Scientist: The target is a cytochrome c domain-containing protein from Boreoeutheria, possibly a single domain of it: MKLPGALLLLGAALLLTSGGDCGICPAIKEEVGLLVGPSVPDYLMFVEKYKKDNATLENAKNLKTCVDNKLTEEDKENVLSLLARIDANKYC

The starting binder is a nanobody, numbered sequentially along its chain: QVQLQESGGGLVQAGGSLRLSCAASGRSISNYLMGWYRQAPGKERELVATIYSSGFTDYADSVRGRFTIARDNAKNTVYLQMNSLNPEDTAVYYCNARLMDEETLPIYSYWGQGTQVTVSS

Co-folded model of the target and the binder:
Amino acid sequence: MKLPGALLLLGAALLLTSGGDCGICPAIKEEVGLLVGPSVPDYLMFVEKYKKDNATLENAKNLKTCVDNKLTEEDKENVLSLLARIDANKYC
Amino acid sequence: QVQLQESGGGLVQAGGSLRLSCAASGRSISNYLMGWYRQAPGKERELVATIYSSGFTDYADSVRGRFTIARDNAKNTVYLQMNSLNPEDTAVYYCNARLMDEETLPIYSYWGQGTQVTVSS
């Protein structure tokens, strides 16, 4: 398990839980799901919705590649499970 | 609905070139992620090349430097220029169009019928 990477994803998700609603912003849930998912093109298509420049898309490709090479399938499932637990938090 | 029709496949000698075309109808493909996939007998379909609506392109390592994907939105057509072909490029090539139409899912996906490319030694 790559703890520093998981902490960065969790920190980003927590910082972006905004908009006055409890839980995690739907766009962030989609982004994390696509980032750990099986498809590079689908992740980049999502990123392109927000920023279309080549530098951003190349960086997104590099990030997705790093995630695919460094995280095991168990790591990816743990990220999704953690996201789901945060999203279901009743204190919100 | 998007309908896709591939053309340009055929038999070619190793070292040769082919240009595949994917003509789209029903809707403009200008906002679609367009891609070429291939499937050799007994193997899974694999992604070969992608062109995003922004114009960003990406390629499988096995074809990088030999294949070029291009989009012509005025003709509603996507091309795959294939150079320096070798027998391992033999496959049915499929065009794919994908769209993430809303801020969140779903992703819509459409496939063509495929065109056979055979590279002889």
């Amino acid at each position: 398990m790559k703890l520093p990477g998981a902490l960065l994803l969790l920190g980003a998700a927590l910082l972006l839980t905004s908009g006055g609603d409890c839980g995690i912003c739907p766009a962030i849930k989609e982004e994390v799901g696509l980032l750990v998912g099986p498809s590079v093109p689908d992740y980049l298509m999502f990123v392109e919705k927000y920023k279309k420049d080549n530098a951003t898309l190349e960086n997104a490709k590099n990030l997705k590649t790093c995630v695919d090479n460094k995280l095991t399938e168990e790591d990816k499932e743990n990220v999704l499970s953690l996201l789901a637990r945060i999203d279901a938090n009743k204190y919100c | 609905q998007v309908q896709l029709q591939e053309s340009g496949g055929g038999l070619v000698q190793a070292g040769g070139s082919l240009r595949l075309s994917c003509a789209a109808s029903g809707r403009s493909i200008s906002n679609y992620l367009m891609g070429w996939y291939r499937q050799a007998p007994g193997k899974e379909r694999e992604l070969v090349a992608t062109i995003y609506s922004s114009g960003f392109t990406d390629y499988a390592d096995s074809v990088r430097g030999r294949f070029t994907i291009a989009r012509d939105n005025a003709k509603n057509t996507v091309y795959l220029q294939m150079n320096s072909l070798n027998p391992e490029d033999t496959a049915v090539y499929y065009c794919n169009a994908r769209l993430m139409d809303e801020e969140t899912l779903p992703i819509y996906s459409y496939w063509g019928q495929g065109t056979q490319v055979t590279v002889s030694s």

Colleague: All structures and binding effects here come from computer prediction rather than measurement.

Scientist: The first round is Phe56Leu, in the binder's CDR2. Is that a predicted gain, loss or neutral for binding?

Colleague: A loss. Phe56 lies against the target's Leu44, Asn54, Leu57 and Glu58, whereas the leucine variant cannot be placed reliably. Leucine is still hydrophobic, but probably covers this patch less well than a flat ring. The starting design remains our reference, the best so far.

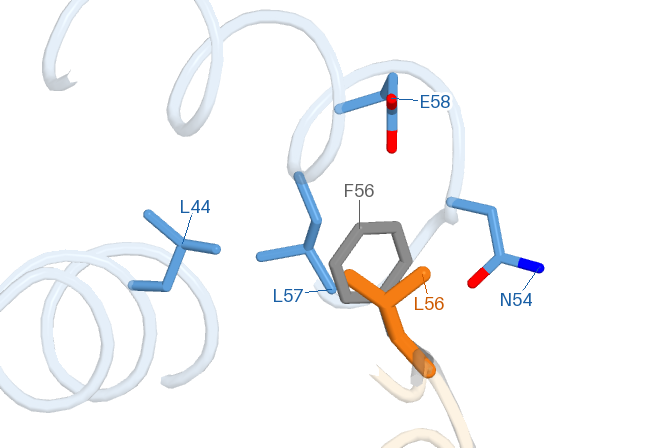
Phe56Leu by the target's Leu44, Asn54, Leu57 and Glu58, with the old side chain gray, the new one orange and target residues blue. These views use one predicted model apiece and draw its polar contacts as dashes; the description keeps to bonds found in a majority of the models.

Scientist: Is the nanobody predicted to bind better with Phe56Leu plus Thr104Ser, in CDR3?

Colleague: No, worse. Thr104 touches the target's Glu30, and serine lacks its methyl group. The new arrangement is uncertain, and since Phe56Leu loses by itself, serine's own effect is unclear.

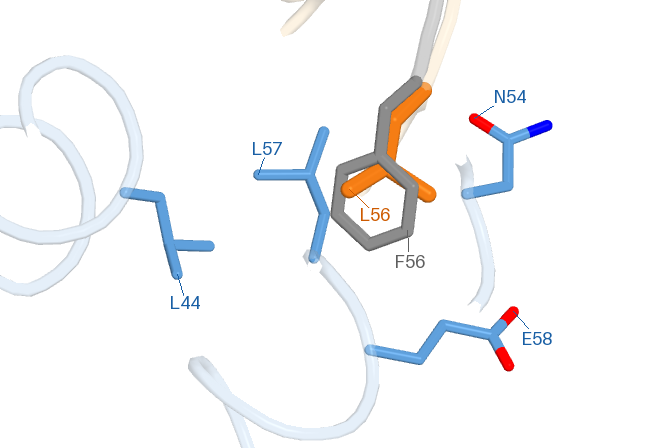
Phe56Leu with the target's Leu44, Asn54, Leu57 and Glu58.

Scientist: Does Met100Arg, in CDR3, impair predicted binding?

Colleague: No, it is left about intact. Methionine contacts the target's Met45, Phe46 and Lys49. Arginine keeps only Met45 of these, but forms a salt bridge with the target's Glu30. The charge pair may just offset the lost packing. The reference keeps methionine.

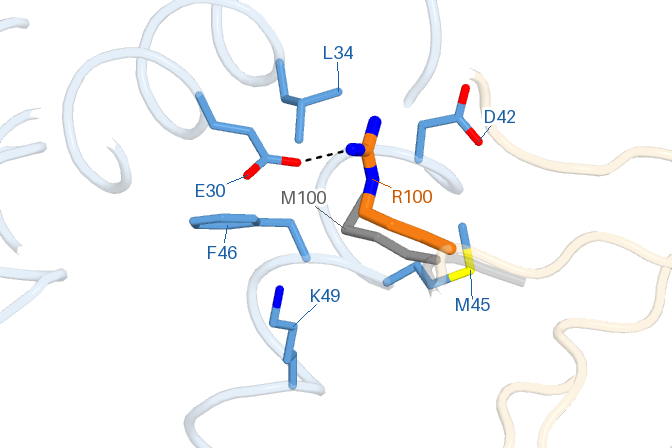
Met100Arg near the target's Glu30, Met45, Phe46 and Lys49.

Scientist: How would you label Tyr52Arg, in CDR2?

Colleague: A large predicted loss. Tyr52 rests on the target's Pro41, Leu44 and Met45, a nonpolar stretch of helix. With arginine, no dependable binding geometry emerges. A flexible, charged side chain presumably suits that surface poorly.

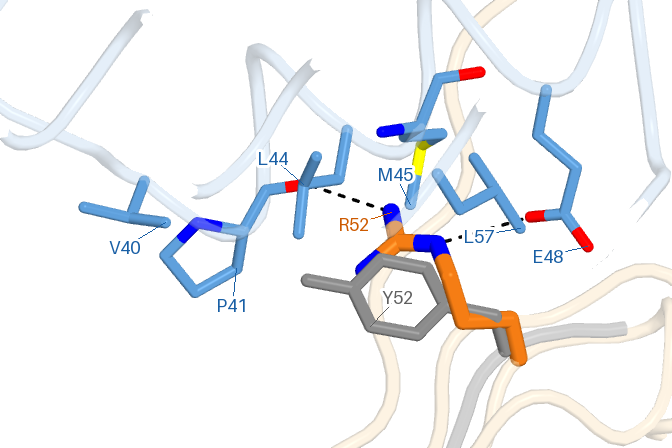
Tyr52Arg by the target's Pro41, Leu44 and Met45.

Scientist: Does Tyr52Ile improve predicted binding?

Colleague: No, it is far worse, and the model cannot settle on a complex. Isoleucine is nonpolar like that patch, so hydrophobicity alone seems insufficient. The ring's reach and flat shape probably matter.

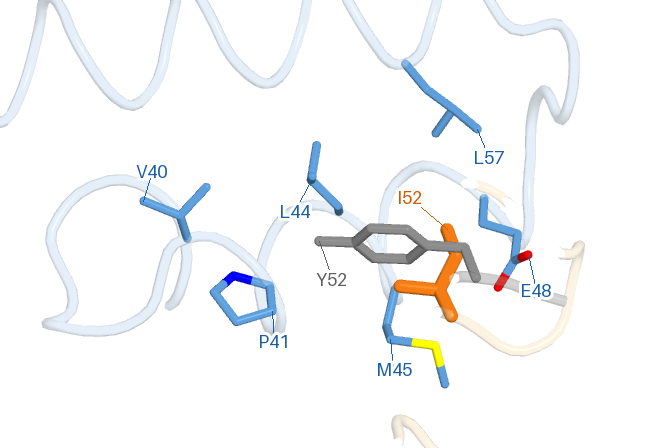
Tyr52Ile with the target's Pro41, Leu44 and Met45.

Scientist: Do Ser54Tyr in CDR2 and Leu99Pro in CDR3 together weaken predicted binding?

Colleague: Yes, greatly. Ser54 hydrogen-bonds to the target's Glu48 through both backbone and side chain and touches its Lys52, while Leu99 only grazes its Met45. The variant has no trustworthy placement. Tyrosine could crowd the site, or proline could distort CDR3; this pair cannot tell us which.

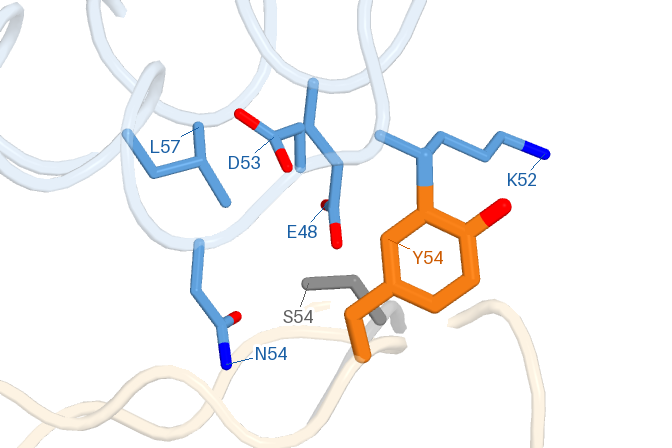
Ser54Tyr near the target's Glu48, Lys52 and Asn54.

Scientist: Thr50Leu with Asp58Lys, both in CDR2: gain, loss or neutral?

Colleague: A predicted loss, with the nanobody docking differently. Asp58 has a salt bridge to the target's Lys61; Lys58 instead pairs with the target's Glu30 and sits near its like-charged Lys49. The binder's position 50 goes from brushing Pro41 to brushing Lys49. Charge reversal could explain the move, but neither swap is tested alone.

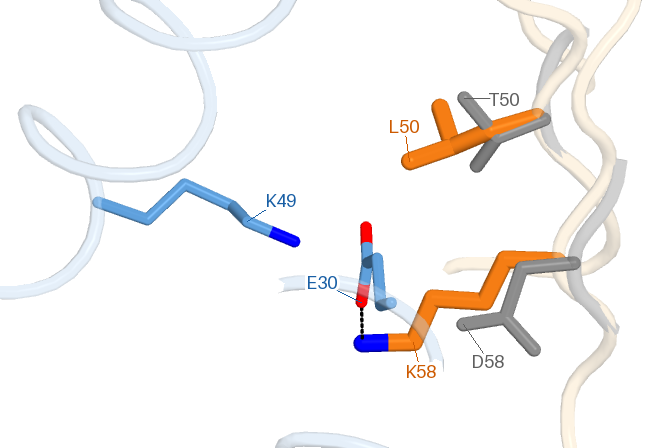
Asp58Lys and Thr50Leu by the target's Glu30 and Lys49, with the old binder laid onto the new pose.

Scientist: Is binding expected to be better with Phe56Asn?

Colleague: No, far worse, with no clear docking position. A small polar amide probably cannot replace the ring against the target's Leu44 and Leu57. It gives up both size and hydrophobicity, which fits a larger loss than with leucine.

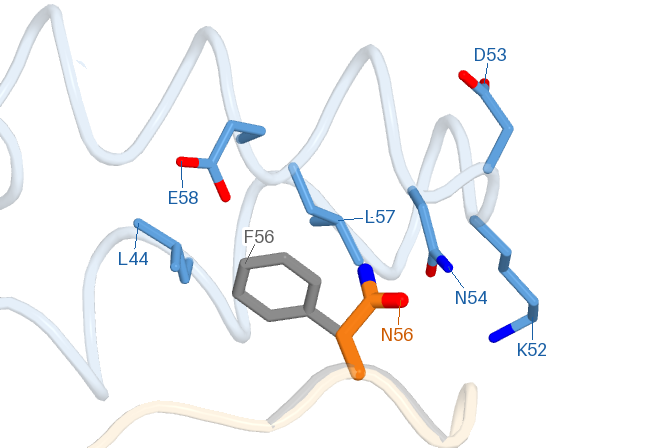
Phe56Asn, laid onto the earlier design's pose, near the target's Leu44, Asn54, Leu57 and Glu58.

Scientist: Does Leu33Phe in CDR1, together with Tyr52Phe, impair predicted binding?

Colleague: Yes, severely. Both original residues lean on the target's Pro41 and Met45, and the variant's contacts are too uncertain to read. An extra ring might overfill that shared space, though I cannot separate this from losing the tyrosine hydroxyl.

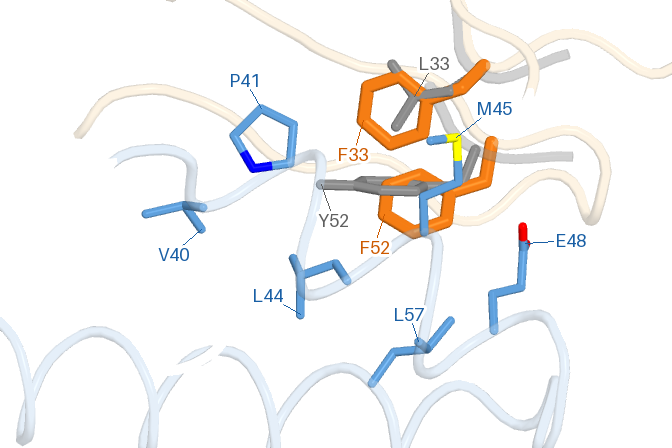
Tyr52Phe and Leu33Phe by the target's Pro41, Leu44 and Met45.

Scientist: What label goes to Ser53Ala, in CDR2, combined with Phe56Leu?

Colleague: A predicted loss, without a reliable complex. Ser53 makes backbone and side-chain hydrogen bonds to the target's Glu48, and alanine cannot make the latter. But Phe56Leu already loses alone, so this says little about the serine. The reference is still the starting design.

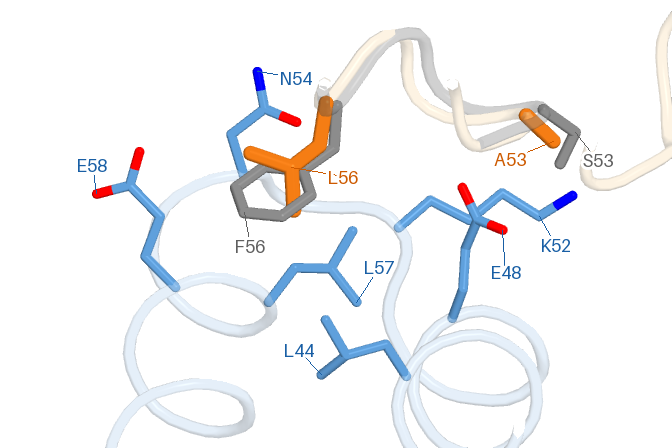
Phe56Leu and Ser53Ala near the target's Leu44, Glu48, Leu57 and Glu58.

Scientist: Does the model favor Phe56Tyr with Leu105Phe, in CDR3?

Colleague: Yes, predicted binding is better. Tyr56 keeps the old ring's contacts and adds a hydrogen bond to the target's Glu58. Leu105 touches only the target's Glu30, whereas Phe105 also reaches Pro26, Ala27, Phe46 and Lys49. Either the polar anchor or the broader packing could be responsible. Both swaps enter the reference.

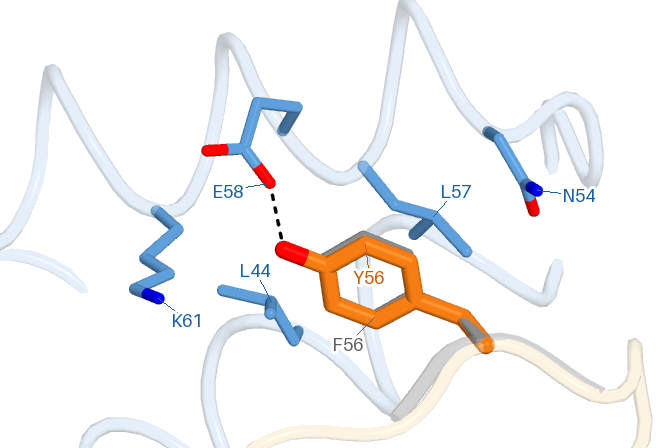
Phe56Tyr with the target's Leu44, Asn54, Leu57 and Glu58.

Scientist: Do Ser53Gln and Arg98Lys, in CDR3, harm predicted binding?

Colleague: No, they improve it. Gln53 keeps the backbone bond to the target's Glu48, while its longer side chain bonds to the target's Lys52 instead. Lys98 preserves arginine's salt bridge to Asp42 and contact with Met45 on the target. The binder's Glu102 also picks up a backbone hydrogen bond to the target's Lys49. The credit cannot be divided, and both swaps carry forward.

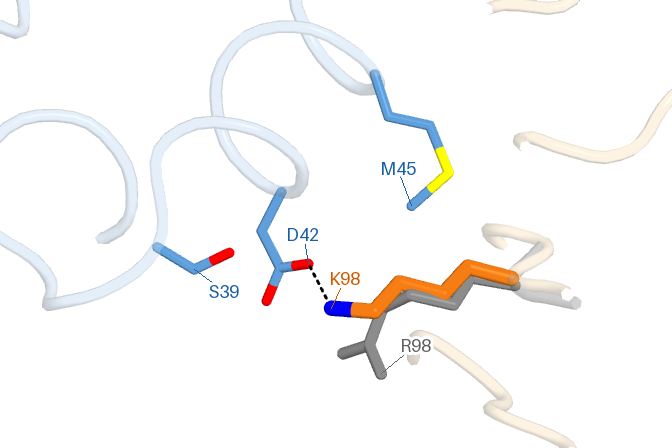
Arg98Lys by the target's Ser39, Asp42 and Met45.

Scientist: Tyr52Asn with Lys98Arg: gain, loss or neutral?

Colleague: A large predicted loss, with no convincing placement. Arginine at 98 pairs with the target's Asp42 in earlier designs, just as lysine does. I therefore suspect asparagine, which removes the ring from the target's Pro41, Leu44 and Met45, though it is not tested alone.

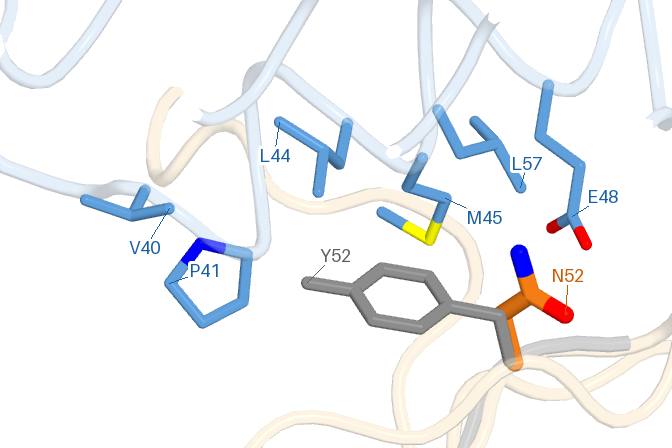
Tyr52Asn, laid onto the earlier design's pose, near the target's Pro41, Leu44 and Met45.

Scientist: Is predicted binding better with Tyr52Phe and Ser54Thr?

Colleague: No, about the same, so the reference stays. Phe52 keeps the target's Leu44 but trades Pro41 and Met45 for Glu48 and Leu57. Thr54 retains serine's contacts, adding a hydrogen bond to the target's Asn54 and contact with its Leu57. Meanwhile, the binder's Gln53 gains packing against Glu48 but loses its bond to Lys52, and its Tyr56 leaves Leu44. These changes may cancel. The hydroxyl at 52 seems dispensable in this setting.

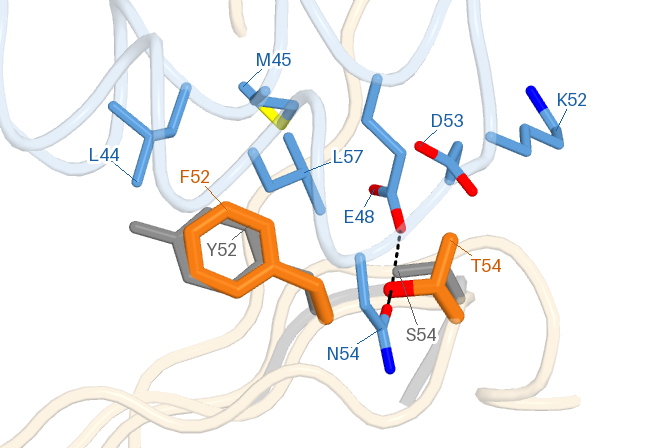
Ser54Thr and Tyr52Phe with the target's Leu44, Glu48, Asn54 and Leu57.

Scientist: Does Ser54Ile impair predicted binding?

Colleague: No, it improves it. Isoleucine gives up serine's side-chain bond to the target's Glu48 but keeps the backbone one, and its packing extends from Glu48 and Lys52 to the target's Asp53, Asn54 and Leu57. The binder's Tyr52 now reaches Leu57 too, although its Gln53 loses the bond to Lys52. Filling this space seems worth more than those hydrogen bonds. Ile54 joins the reference.

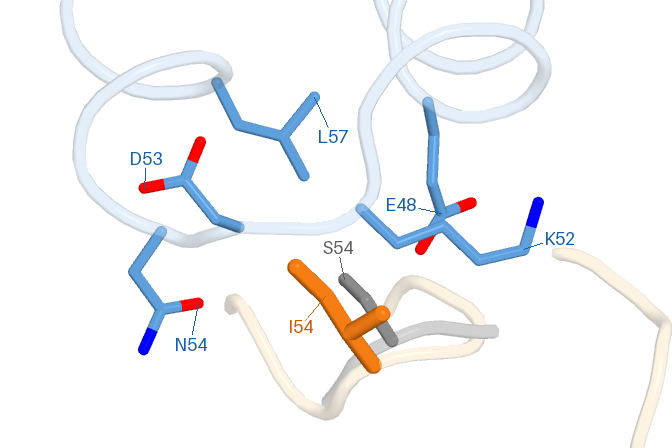
Ser54Ile among the target's Glu48, Lys52, Asp53, Asn54 and Leu57.

Scientist: How would you label Leu33Val with Tyr52Val?

Colleague: A large predicted loss. Val33 keeps the target's Met45 but loses Pro41. Val52 touches only the target's Glu48, where tyrosine covers Pro41, Leu44 and Leu57. The binder's Gln53 gains contact with Glu48, but its Ile54 stops packing there, and its Tyr56 loses the bond to Glu58. Shortening both side chains probably hollows out the hydrophobic core.

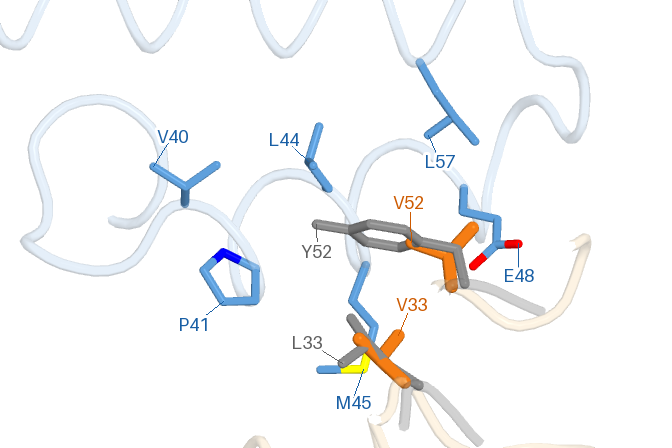
Tyr52Val and Leu33Val near the target's Pro41, Leu44, Met45, Glu48 and Leu57.

Scientist: Which design comes out best overall?

Colleague: The one carrying Ser53Gln, Ser54Ile, Phe56Tyr, Arg98Lys and Leu105Phe. It is predicted to bind far better than the start, with moderate confidence in the modelled interface: QVQLQESGGGLVQAGGSLRLSCAASGRSISNYLMGWYRQAPGKERELVATIYQIGYTDYADSVRGRFTIARDNAKNTVYLQMNSLNPEDTAVYYCNAKLMDEETFPIYSYWGQGTQVTVSS

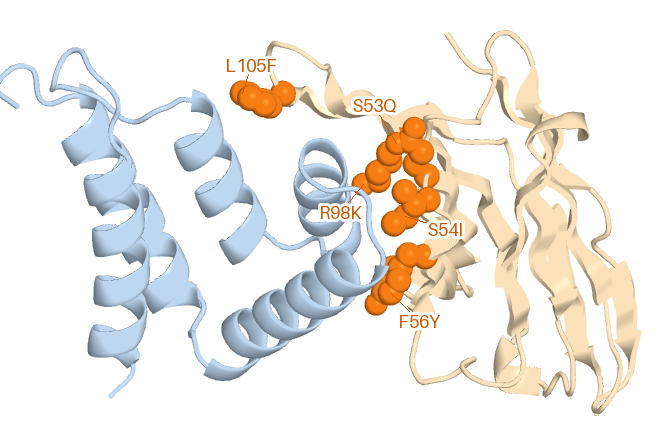
The whole final complex, with the target pale blue, the binder pale orange and side chains that differ from the start as orange spheres.

Scientist: So what does this target want from a binder?

Colleague: The predictions favor broad hydrophobic cover of the target's Pro41, Leu44, Met45 and Leu57. On the binder, that means aromatic rings at 52 and 56, leucine at 33, and isoleucine at 54, the only swap that helps when tested alone. Tyr56, bonding to the target's Glu58, and Phe105, covering its Pro26, Ala27 and Phe46, are favored as a pair.

Around that core, the best design has a positive charge at 98 for the target's Asp42, a negative one at 58 for its Lys61, and backbone hydrogen bonds from 53 and 54 to its Glu48 and from 101 and 102 to its Lys49. Position 100 tolerates methionine or arginine.

Above all, the predictions argue against removing the ring at 52 or 56. Resizing Leu33, reversing the charge at 58, and introducing tyrosine at 54 or proline at 99 also look risky, though each appears only in a losing pair.